Client: The target is the plasmid stabilization system protein ParE from Verrucomicrobiae, possibly one domain of it: MPAKIYPAARERILEVWDYTEKKWGEQQADAYVRELVSEIETVSAQRHRWRPVLDEALKGVYFFRHRHHYVFFRELTKRRLGVISVLHEKMDLPARLREDAGRE

The starting nanobody is: QVQLQESGGGLVQPGGSLRLSCAASGFIVYDYKMSWVRQAPGEGREWVSTISAGTDNTYYADSVKGRFTIARDNVKNTLYLLMDSLKSDDTAVYYCARVDENGLEADYWGQGTQVTVSS

The two are predicted to dock like this:
């Protein structure tokens, strides 16, 4: 099932593309984002990989890691995810996740 | 070295009760945010309950609120999950987790203890 990409997550994915393009060029940026989207679809069918966010203010949020990024999501329906945010591991994850979750 | 060891799981009838224990070593349980997390067959890991660091503020998933109680014993350095009014949907492996400084994910997990609710 195709994942729903919420507005904040769309912006974060574009930021990943922009950063990667500036550092390593368009081909690398395209490849990385394709890999990221493909991994989101793979993980949607692999519930054992879902890690819960343990913050009580973020009930029902899960994550998985892809390379140096965290992908945060909710379960919308059986086998469909709503992607809330994509954050680099070096970011202030709690602050940025709460910001993005407020824009669902 | 940090270790978490769960115990107290077992087979119980619907409506029954269990107390899970998580013995901790290598750190003081009171000083850390601690959580219980469970995983049913074929499902992701589901957050169940959290107790705050340095205080006794407690938080619960909606699916267990009113039925489960998280607590700790500072003398024994042990975290508990008291489970009442158990339902078949509570069947899972229950994990004790120490929450990372970021407040979002576990930095240490136990091995888990099986709880089975079956008639």
């Amino acid at each position: 099932m195709p994942a729903k990409i919420y507005p904040a997550a769309r912006e974060r994915i574009l930021e990943v593309w922009d950063y990667t393009e500036k550092k390593w060029g368009e081909q690398q940026a395209d490849a990385y984002v394709r890999e990221l989207v493909s991994e989101i679809e793979t993980v949607s069918a692999q519930r054992h990989r879902w890690r819960p966010v343990l913050d009580e203010a973020l009930k029902g949020v899960y994550f998985f890691r892809h390379r140096h990024h965290y992908v945060f999501f909710r379960e919308l329906t059986k086998r469909r995810l709503g992607v809330i945010s994509v954050l680099h591991e070096k970011m202030d994850l709690p602050a940025r996740l709460r910001e993005d979750a407020g824009r669902e | 070295q940090v270790q978490l060891q769960e115990s107290g799981g077992g087979l119980v009838q619907p409506g029954g009760s269990l107390r899970l224990s998580c013995a901790a070593s290598g750190f003081i349980v009171y000083d850390y945010k601690m959580s219980w997390v469970r995983q049913a067959p074929g499902e992701g890991r589901e957050w169940v309950s959290t107790i705050s660091a340095g205080t006794d503020n407690t938080y619960y998933a909606d699916s267990v609120k009113g039925r489960f109680t998280i607590a700790r014993d500072n003398v024994k350095n042990t975290l508990y999950l008291l489970m009442d009014s158990l339902k078949s949907d509570d069947t899972a492996v229950y994990y004790c987790a120490r929450v990372d400084e970021n407040g979002l994910e576990a930095d240490y997990w136990g091995q888990g203890t099986q709880v089975t609710v079956s008639s």

Where do they meet?

Consultant: All structures and outcomes here come from prediction, not measurement, so real binding may differ. Numbering is sequential along each chain, with no antibody scheme.

The site centres on a target loop containing hydrophobic Pro52, Val53 and Leu54, then acidic Asp55 and Glu56. The binder's framework lies against it, with salt bridges to target Arg47 and Lys59. In CDR3, Leu104 pairs its backbone with target Leu54, and Glu105 rests on target strand residues Phe63 and Tyr70.

Client: What does K33E/L104H do to this parent sequence?

Consultant: It is predicted to weaken binding greatly. Lys33 in CDR1 forms a salt bridge with target Glu56, and binder Leu104 touches target Val53, Asp55, Leu93 and Pro94. The variant cannot be placed reliably. Charge repulsion and poorer hydrophobic packing could both contribute.

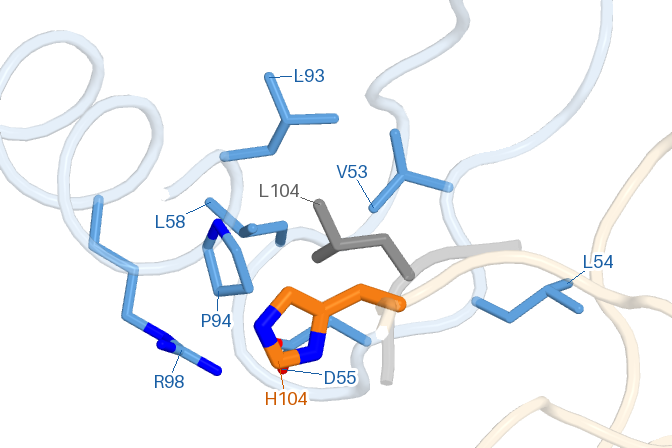
L104H is overlaid on the earlier pose, old side chain gray and new orange, with target residues including Val53, Leu93 and Pro94 in blue. Each close-up shows one of several predicted models, with close polar atoms joined by dashes; the text counts only contacts that most of the models share.

Client: And V29F/T55G?

Consultant: That is expected to hurt badly. Neither Val29 in CDR1 nor Thr55 in CDR2 keeps a steady contact with the target, so contacts don't explain why the complex becomes uncertain.

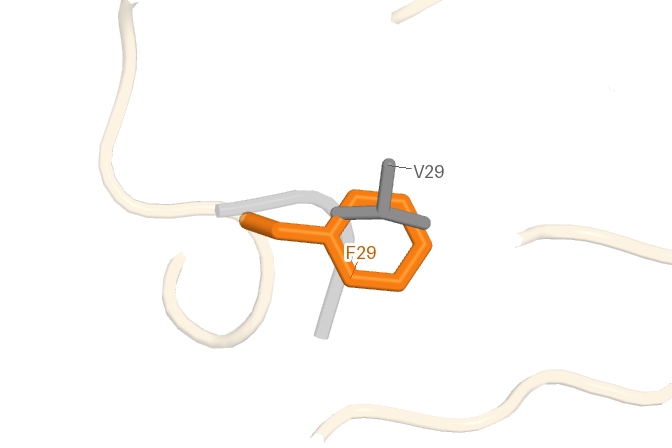
V29F is shown, with no target residue close enough to draw.

Client: What about N102M?

Consultant: Weaker binding is predicted. Asn102 in CDR3 only grazes target Pro94, whereas methionine lies against Leu93 and Pro94. Neighbouring contacts shift, and binder Glu105 trades its hydrogen bond to target Tyr70 for a salt bridge with Arg51. The rearrangement may cost more than the packing gains.

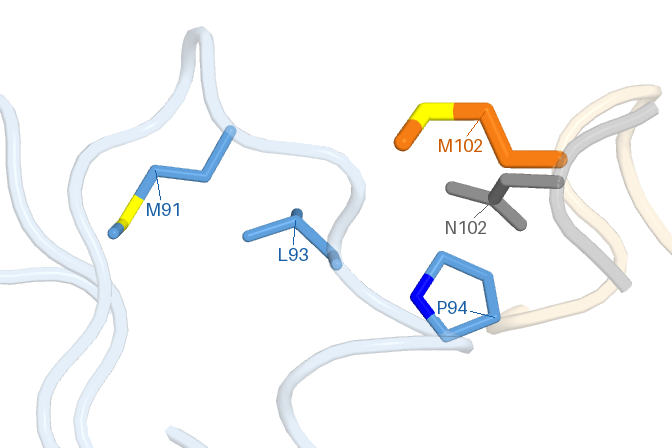
N102M is shown beside target Met91, Leu93 and Pro94.

Client: How does V99D/G103A fare?

Consultant: It is expected to hurt severely. In CDR3, Val99 covers target Leu54 and Gly103 skims Leu54 and Asp55, but the variant has no dependable placement. A charge beside leucine, or lost glycine flexibility, may be responsible.

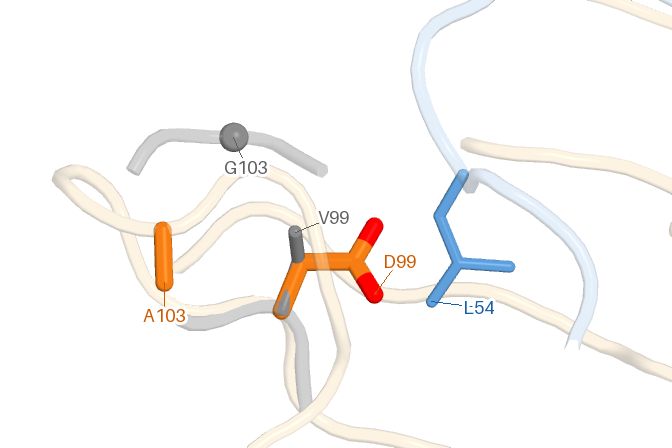
V99D/G103A is overlaid on the earlier pose near target Leu54.

Client: What happens with N102F?

Consultant: Predicted binding weakens sharply. The light touch on target Pro94 gives way to an uncertain complex. Together with methionine's result, this suggests that binder position 102 accommodates large hydrophobic groups poorly.

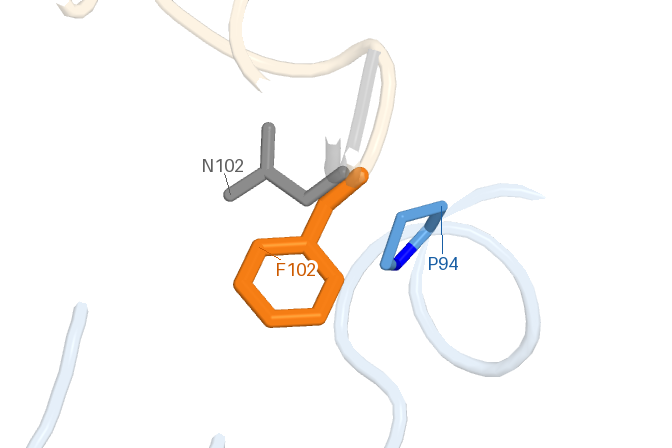
N102F appears next to target Pro94.

Client: And S52H?

Consultant: This change is predicted to strengthen binding. Ser52 in CDR2 has no stable contact, while histidine hydrogen-bonds to target Glu56, probably thanks to its longer reach. Binder Leu104 also shifts a contact from target Asp55 to Phe72. S52H joins the parent sequence.

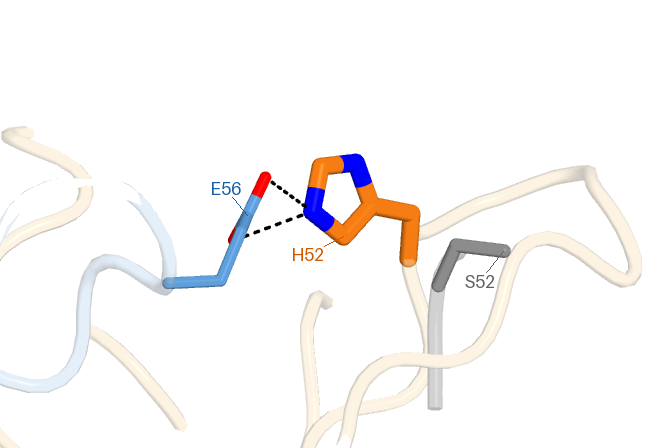
S52H is shown with target Glu56.

Client: What does E101K/E105I do?

Consultant: It is expected to help, and both CDR3 changes carry forward. Ile105 keeps the packing against target Phe63 and Tyr70 without glutamate's hydrogen bond. Binder Ser35 now meets target Leu54, and binder Arg45 gains a backbone hydrogen bond to target Trp50. A nonpolar side chain plausibly suits the aromatic patch. Position 101 has no steady contact either way, but its charge reversal may contribute.

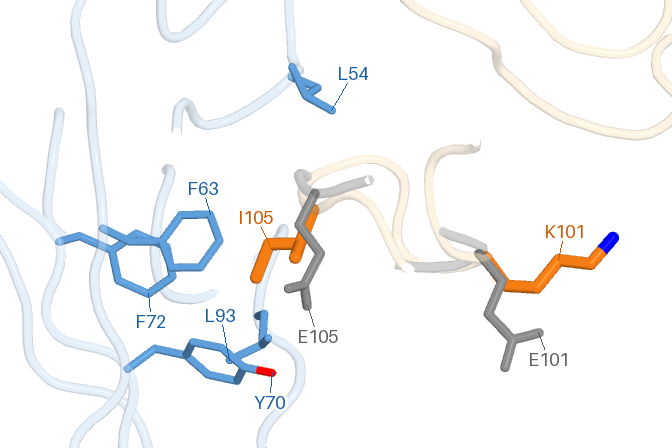
E101K/E105I is shown with target Leu54, Phe63, Tyr70, Phe72 and Leu93.

Client: How about L104V/I105E?

Consultant: The prediction is much weaker binding. Binder Val104 keeps the backbone bond but loses target Asp55. Binder Glu105 regains its hydrogen bond to target Tyr70, yet the new contacts of binder Ser35 and Arg45 disappear. This step cannot apportion the loss between the changes.

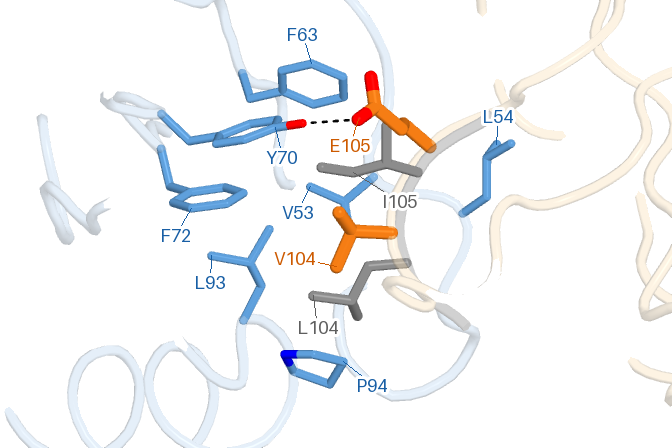
L104V/I105E appears among target residues including Val53, Phe63, Tyr70 and Pro94.

Client: And S35F?

Consultant: It is expected to hurt considerably. Phenylalanine at this CDR1 position touches target Leu54 as serine does, but binder Val37, Tyr59 and Asp62 lose target Pro52, Glu56 and Lys59, respectively. The ring may wedge the surfaces apart.

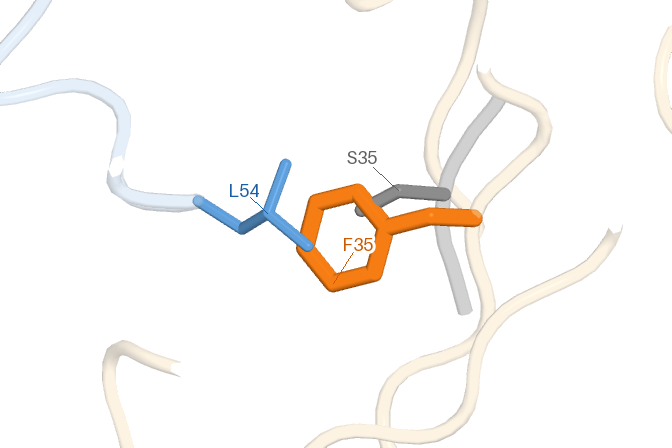
S35F is shown beside target Leu54.

Client: What comes of Y59S/G103L?

Consultant: The pair is predicted to weaken binding. In CDR2, Ser59 retains tyrosine's contact with target Glu56 and adds a hydrogen bond. Binder Leu103 reaches target Leu93, but binder Leu104 loses that contact, suggesting competition for space. The salt bridge from binder Asp62 also goes.

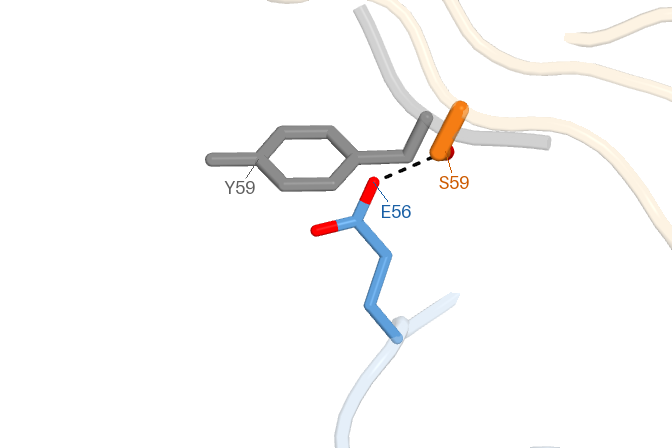
Y59S is shown with target Glu56.

Client: And K33E/A97L?

Consultant: A large weakening is predicted, with no reliable arrangement of the complex. In the current parent sequence, Lys33 only brushes target Leu54, Asp55 and Glu56, and CDR3's Ala97 just reaches target Leu54. Repulsion from the acidic loop or crowding by leucine could explain it.

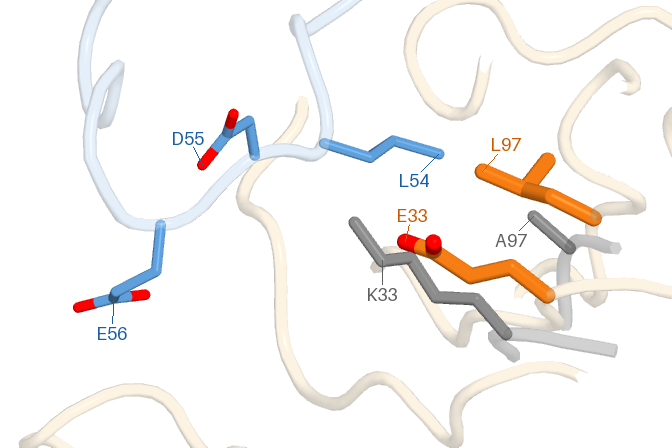
K33E/A97L appears with target Leu54, Asp55 and Glu56.

Client: What does Y59R do?

Consultant: It is expected to hurt. Arginine keeps tyrosine's packing against target Glu56 and adds a salt bridge, but binder Ser35 loses target Leu54 and binder Leu104 loses target Asp55. The charge pair apparently fails to compensate.

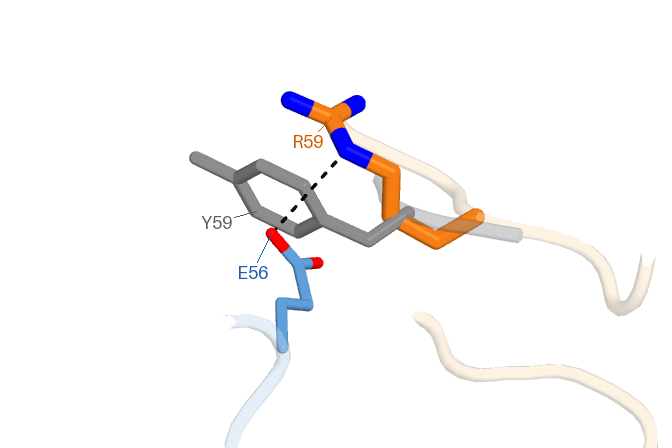
Y59R is shown next to target Glu56.

Client: How does L104I/I105E compare with the parent sequence?

Consultant: Binding is predicted to weaken. Binder Ile104 exchanges target Asp55 for Phe72, and binder Glu105 hydrogen-bonds to target Tyr70, while binder Arg45 loses its backbone bond. The drop is smaller than with L104V/I105E, so isoleucine seems to fit better than valine in this background.

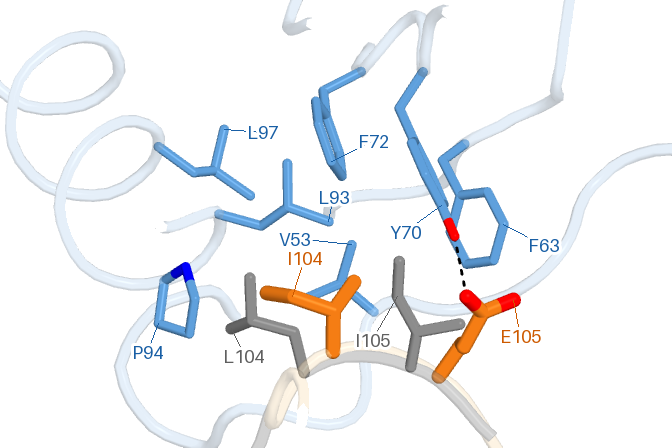
L104I/I105E appears among target residues including Phe63, Tyr70, Phe72 and Leu93.

Client: And Y59K/G103Y?

Consultant: That step is expected to hurt greatly. Binder Lys59 rests against target Glu56, like tyrosine, without forming a salt bridge. Binder Tyr103 finds no lasting contact where glycine skims the loop, and binder Asp62 loses its salt bridge. Replacing glycine may distort CDR3, though neither change is isolated.

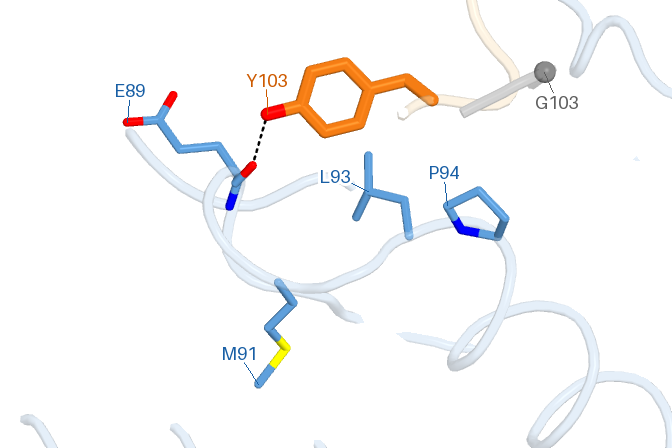
G103Y is shown near target Glu89, Met91, Leu93 and Pro94, with the old binder overlaid on the new pose.

Client: What about L104Y?

Consultant: It is predicted to weaken binding. Tyrosine keeps leucine's contacts and adds target Leu58 and Leu97, so the contacts alone don't explain the result. Its larger, more polar side chain may fit less comfortably.

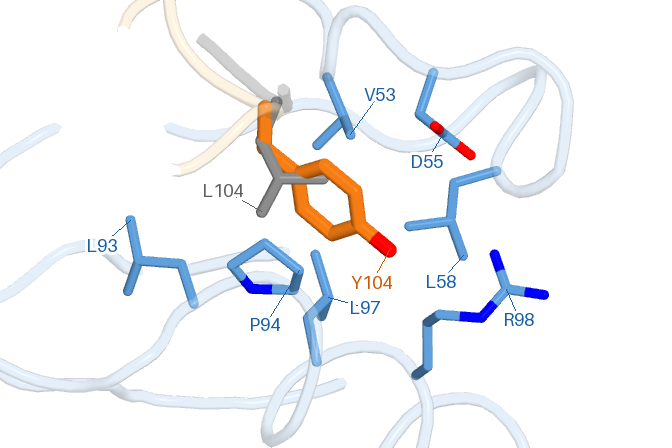
L104Y appears among target residues including Val53, Leu58, Leu93 and Leu97.

Client: And H52K/L104V?

Consultant: Predicted binding is about unchanged, so the parent sequence stays. Binder Lys52 turns the hydrogen bond with target Glu56 into a salt bridge, while binder Val104 loses target Val53. Binder Lys33 gains a salt bridge to target Asp55 as binder Asp62 loses its own. Gains and losses may cancel.

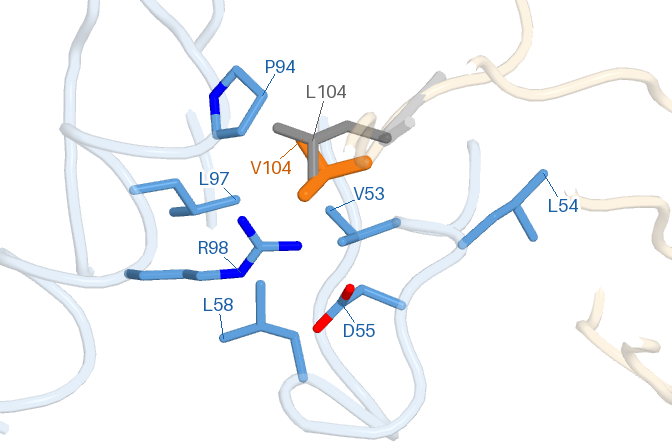
L104V is shown with target residues including Val53, Leu54, Asp55 and Pro94.

Client: How does K33W fare?

Consultant: It is expected to hurt badly. Lysine lies at the edge of target Leu54, Asp55 and Glu56, and with tryptophan the binder's placement becomes unreliable. Lost positive charge or added bulk could matter even where direct contact is slight.

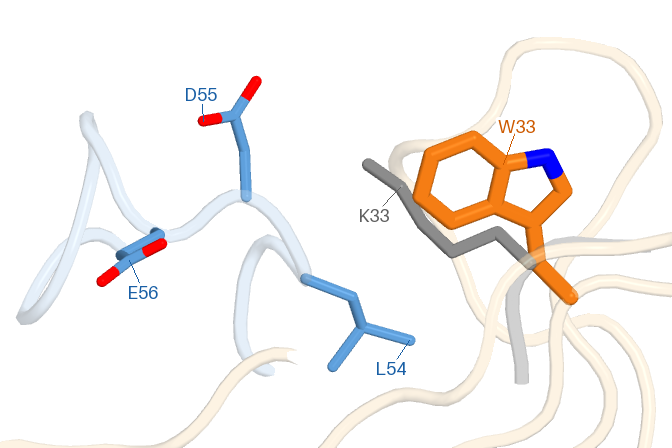
K33W appears beside target Leu54, Asp55 and Glu56.

Client: What happens with H52R/L104Y?

Consultant: Much weaker binding is predicted. Binder Arg52 replaces the hydrogen bond to target Glu56 with a salt bridge. Binder Tyr104 gains target Leu58, Leu97 and a hydrogen bond to Arg98, but loses Leu93. Since L104Y alone costs less, arginine appears to add a penalty here, perhaps through its size.

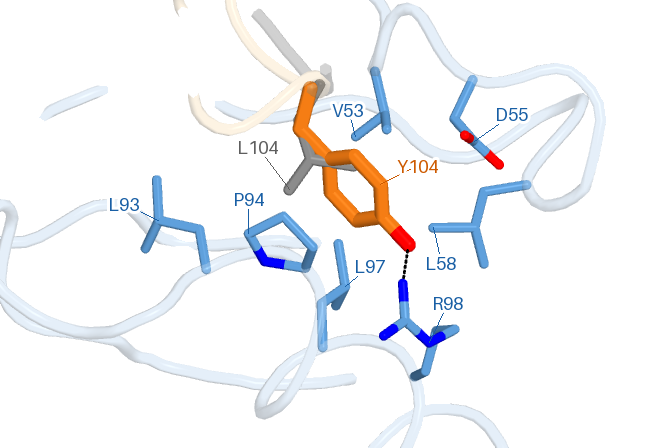
L104Y is shown with target residues including Leu58, Leu93, Leu97 and Arg98.

Client: And I105M?

Consultant: This is predicted to strengthen binding, and it enters the parent sequence. Methionine keeps isoleucine's contacts with target Phe63 and Tyr70 and extends to Phe72 and Leu93. Its longer, flexible chain probably fills this hydrophobic patch more fully.

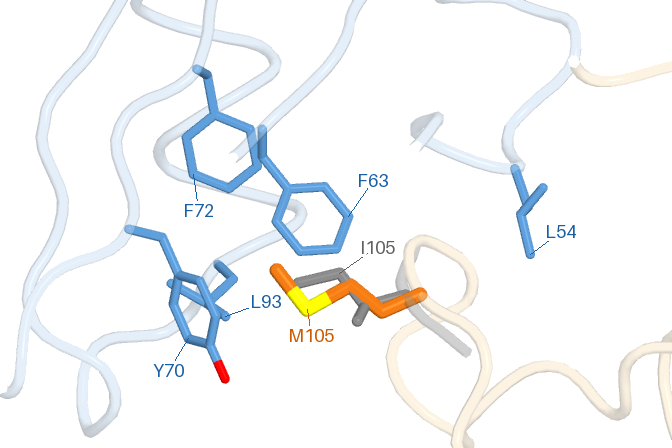
I105M appears with target Leu54, Phe63, Tyr70, Phe72 and Leu93.

Client: Which design ranks best overall?

Consultant: S52H/E101K/E105M, which is predicted to bind far more strongly than the start, with a confidently modelled interface: QVQLQESGGGLVQPGGSLRLSCAASGFIVYDYKMSWVRQAPGEGREWVSTIHAGTDNTYYADSVKGRFTIARDNVKNTLYLLMDSLKSDDTAVYYCARVDKNGLMADYWGQGTQVTVSS

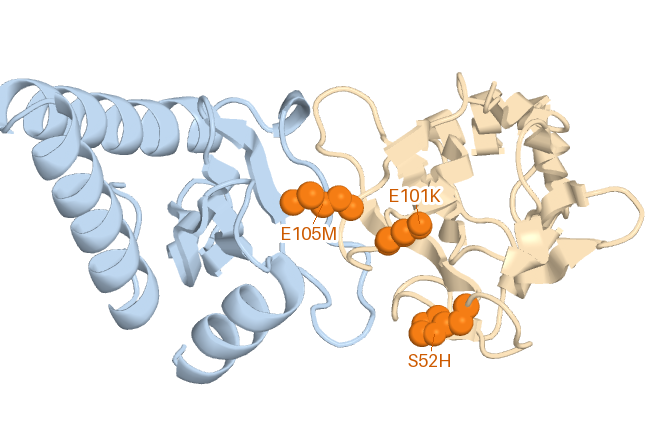
The whole complex shows the target in pale blue and the binder in pale orange, with the S52H/E101K/E105M side chains as orange spheres.

Client: So what does this target want from a binder?

Consultant: The predictions favor a hydrophobic pair in CDR3: leucine at 104, its backbone bonded to target Leu54, and methionine at 105 against the target's aromatic patch. Near target Asp55 and Glu56, they favor a binder with histidine at 52 for hydrogen bonding, tyrosine at 59 for packing and positively charged lysine at 33. Binder Val37, Arg45, Trp47 and Val99 cover the target loop, while binder Glu43 and Asp62 pair with target Arg47 and Lys59.

They disfavor bulky replacements at binder positions 33, 35 and 102, and tyrosine at 104. Variants that replace Gly103 or put an acid at 33 or 99 also fare poorly, though always alongside another change. Extra contacts or salt bridges alone are not expected to help unless the side chain also fits the surrounding interface.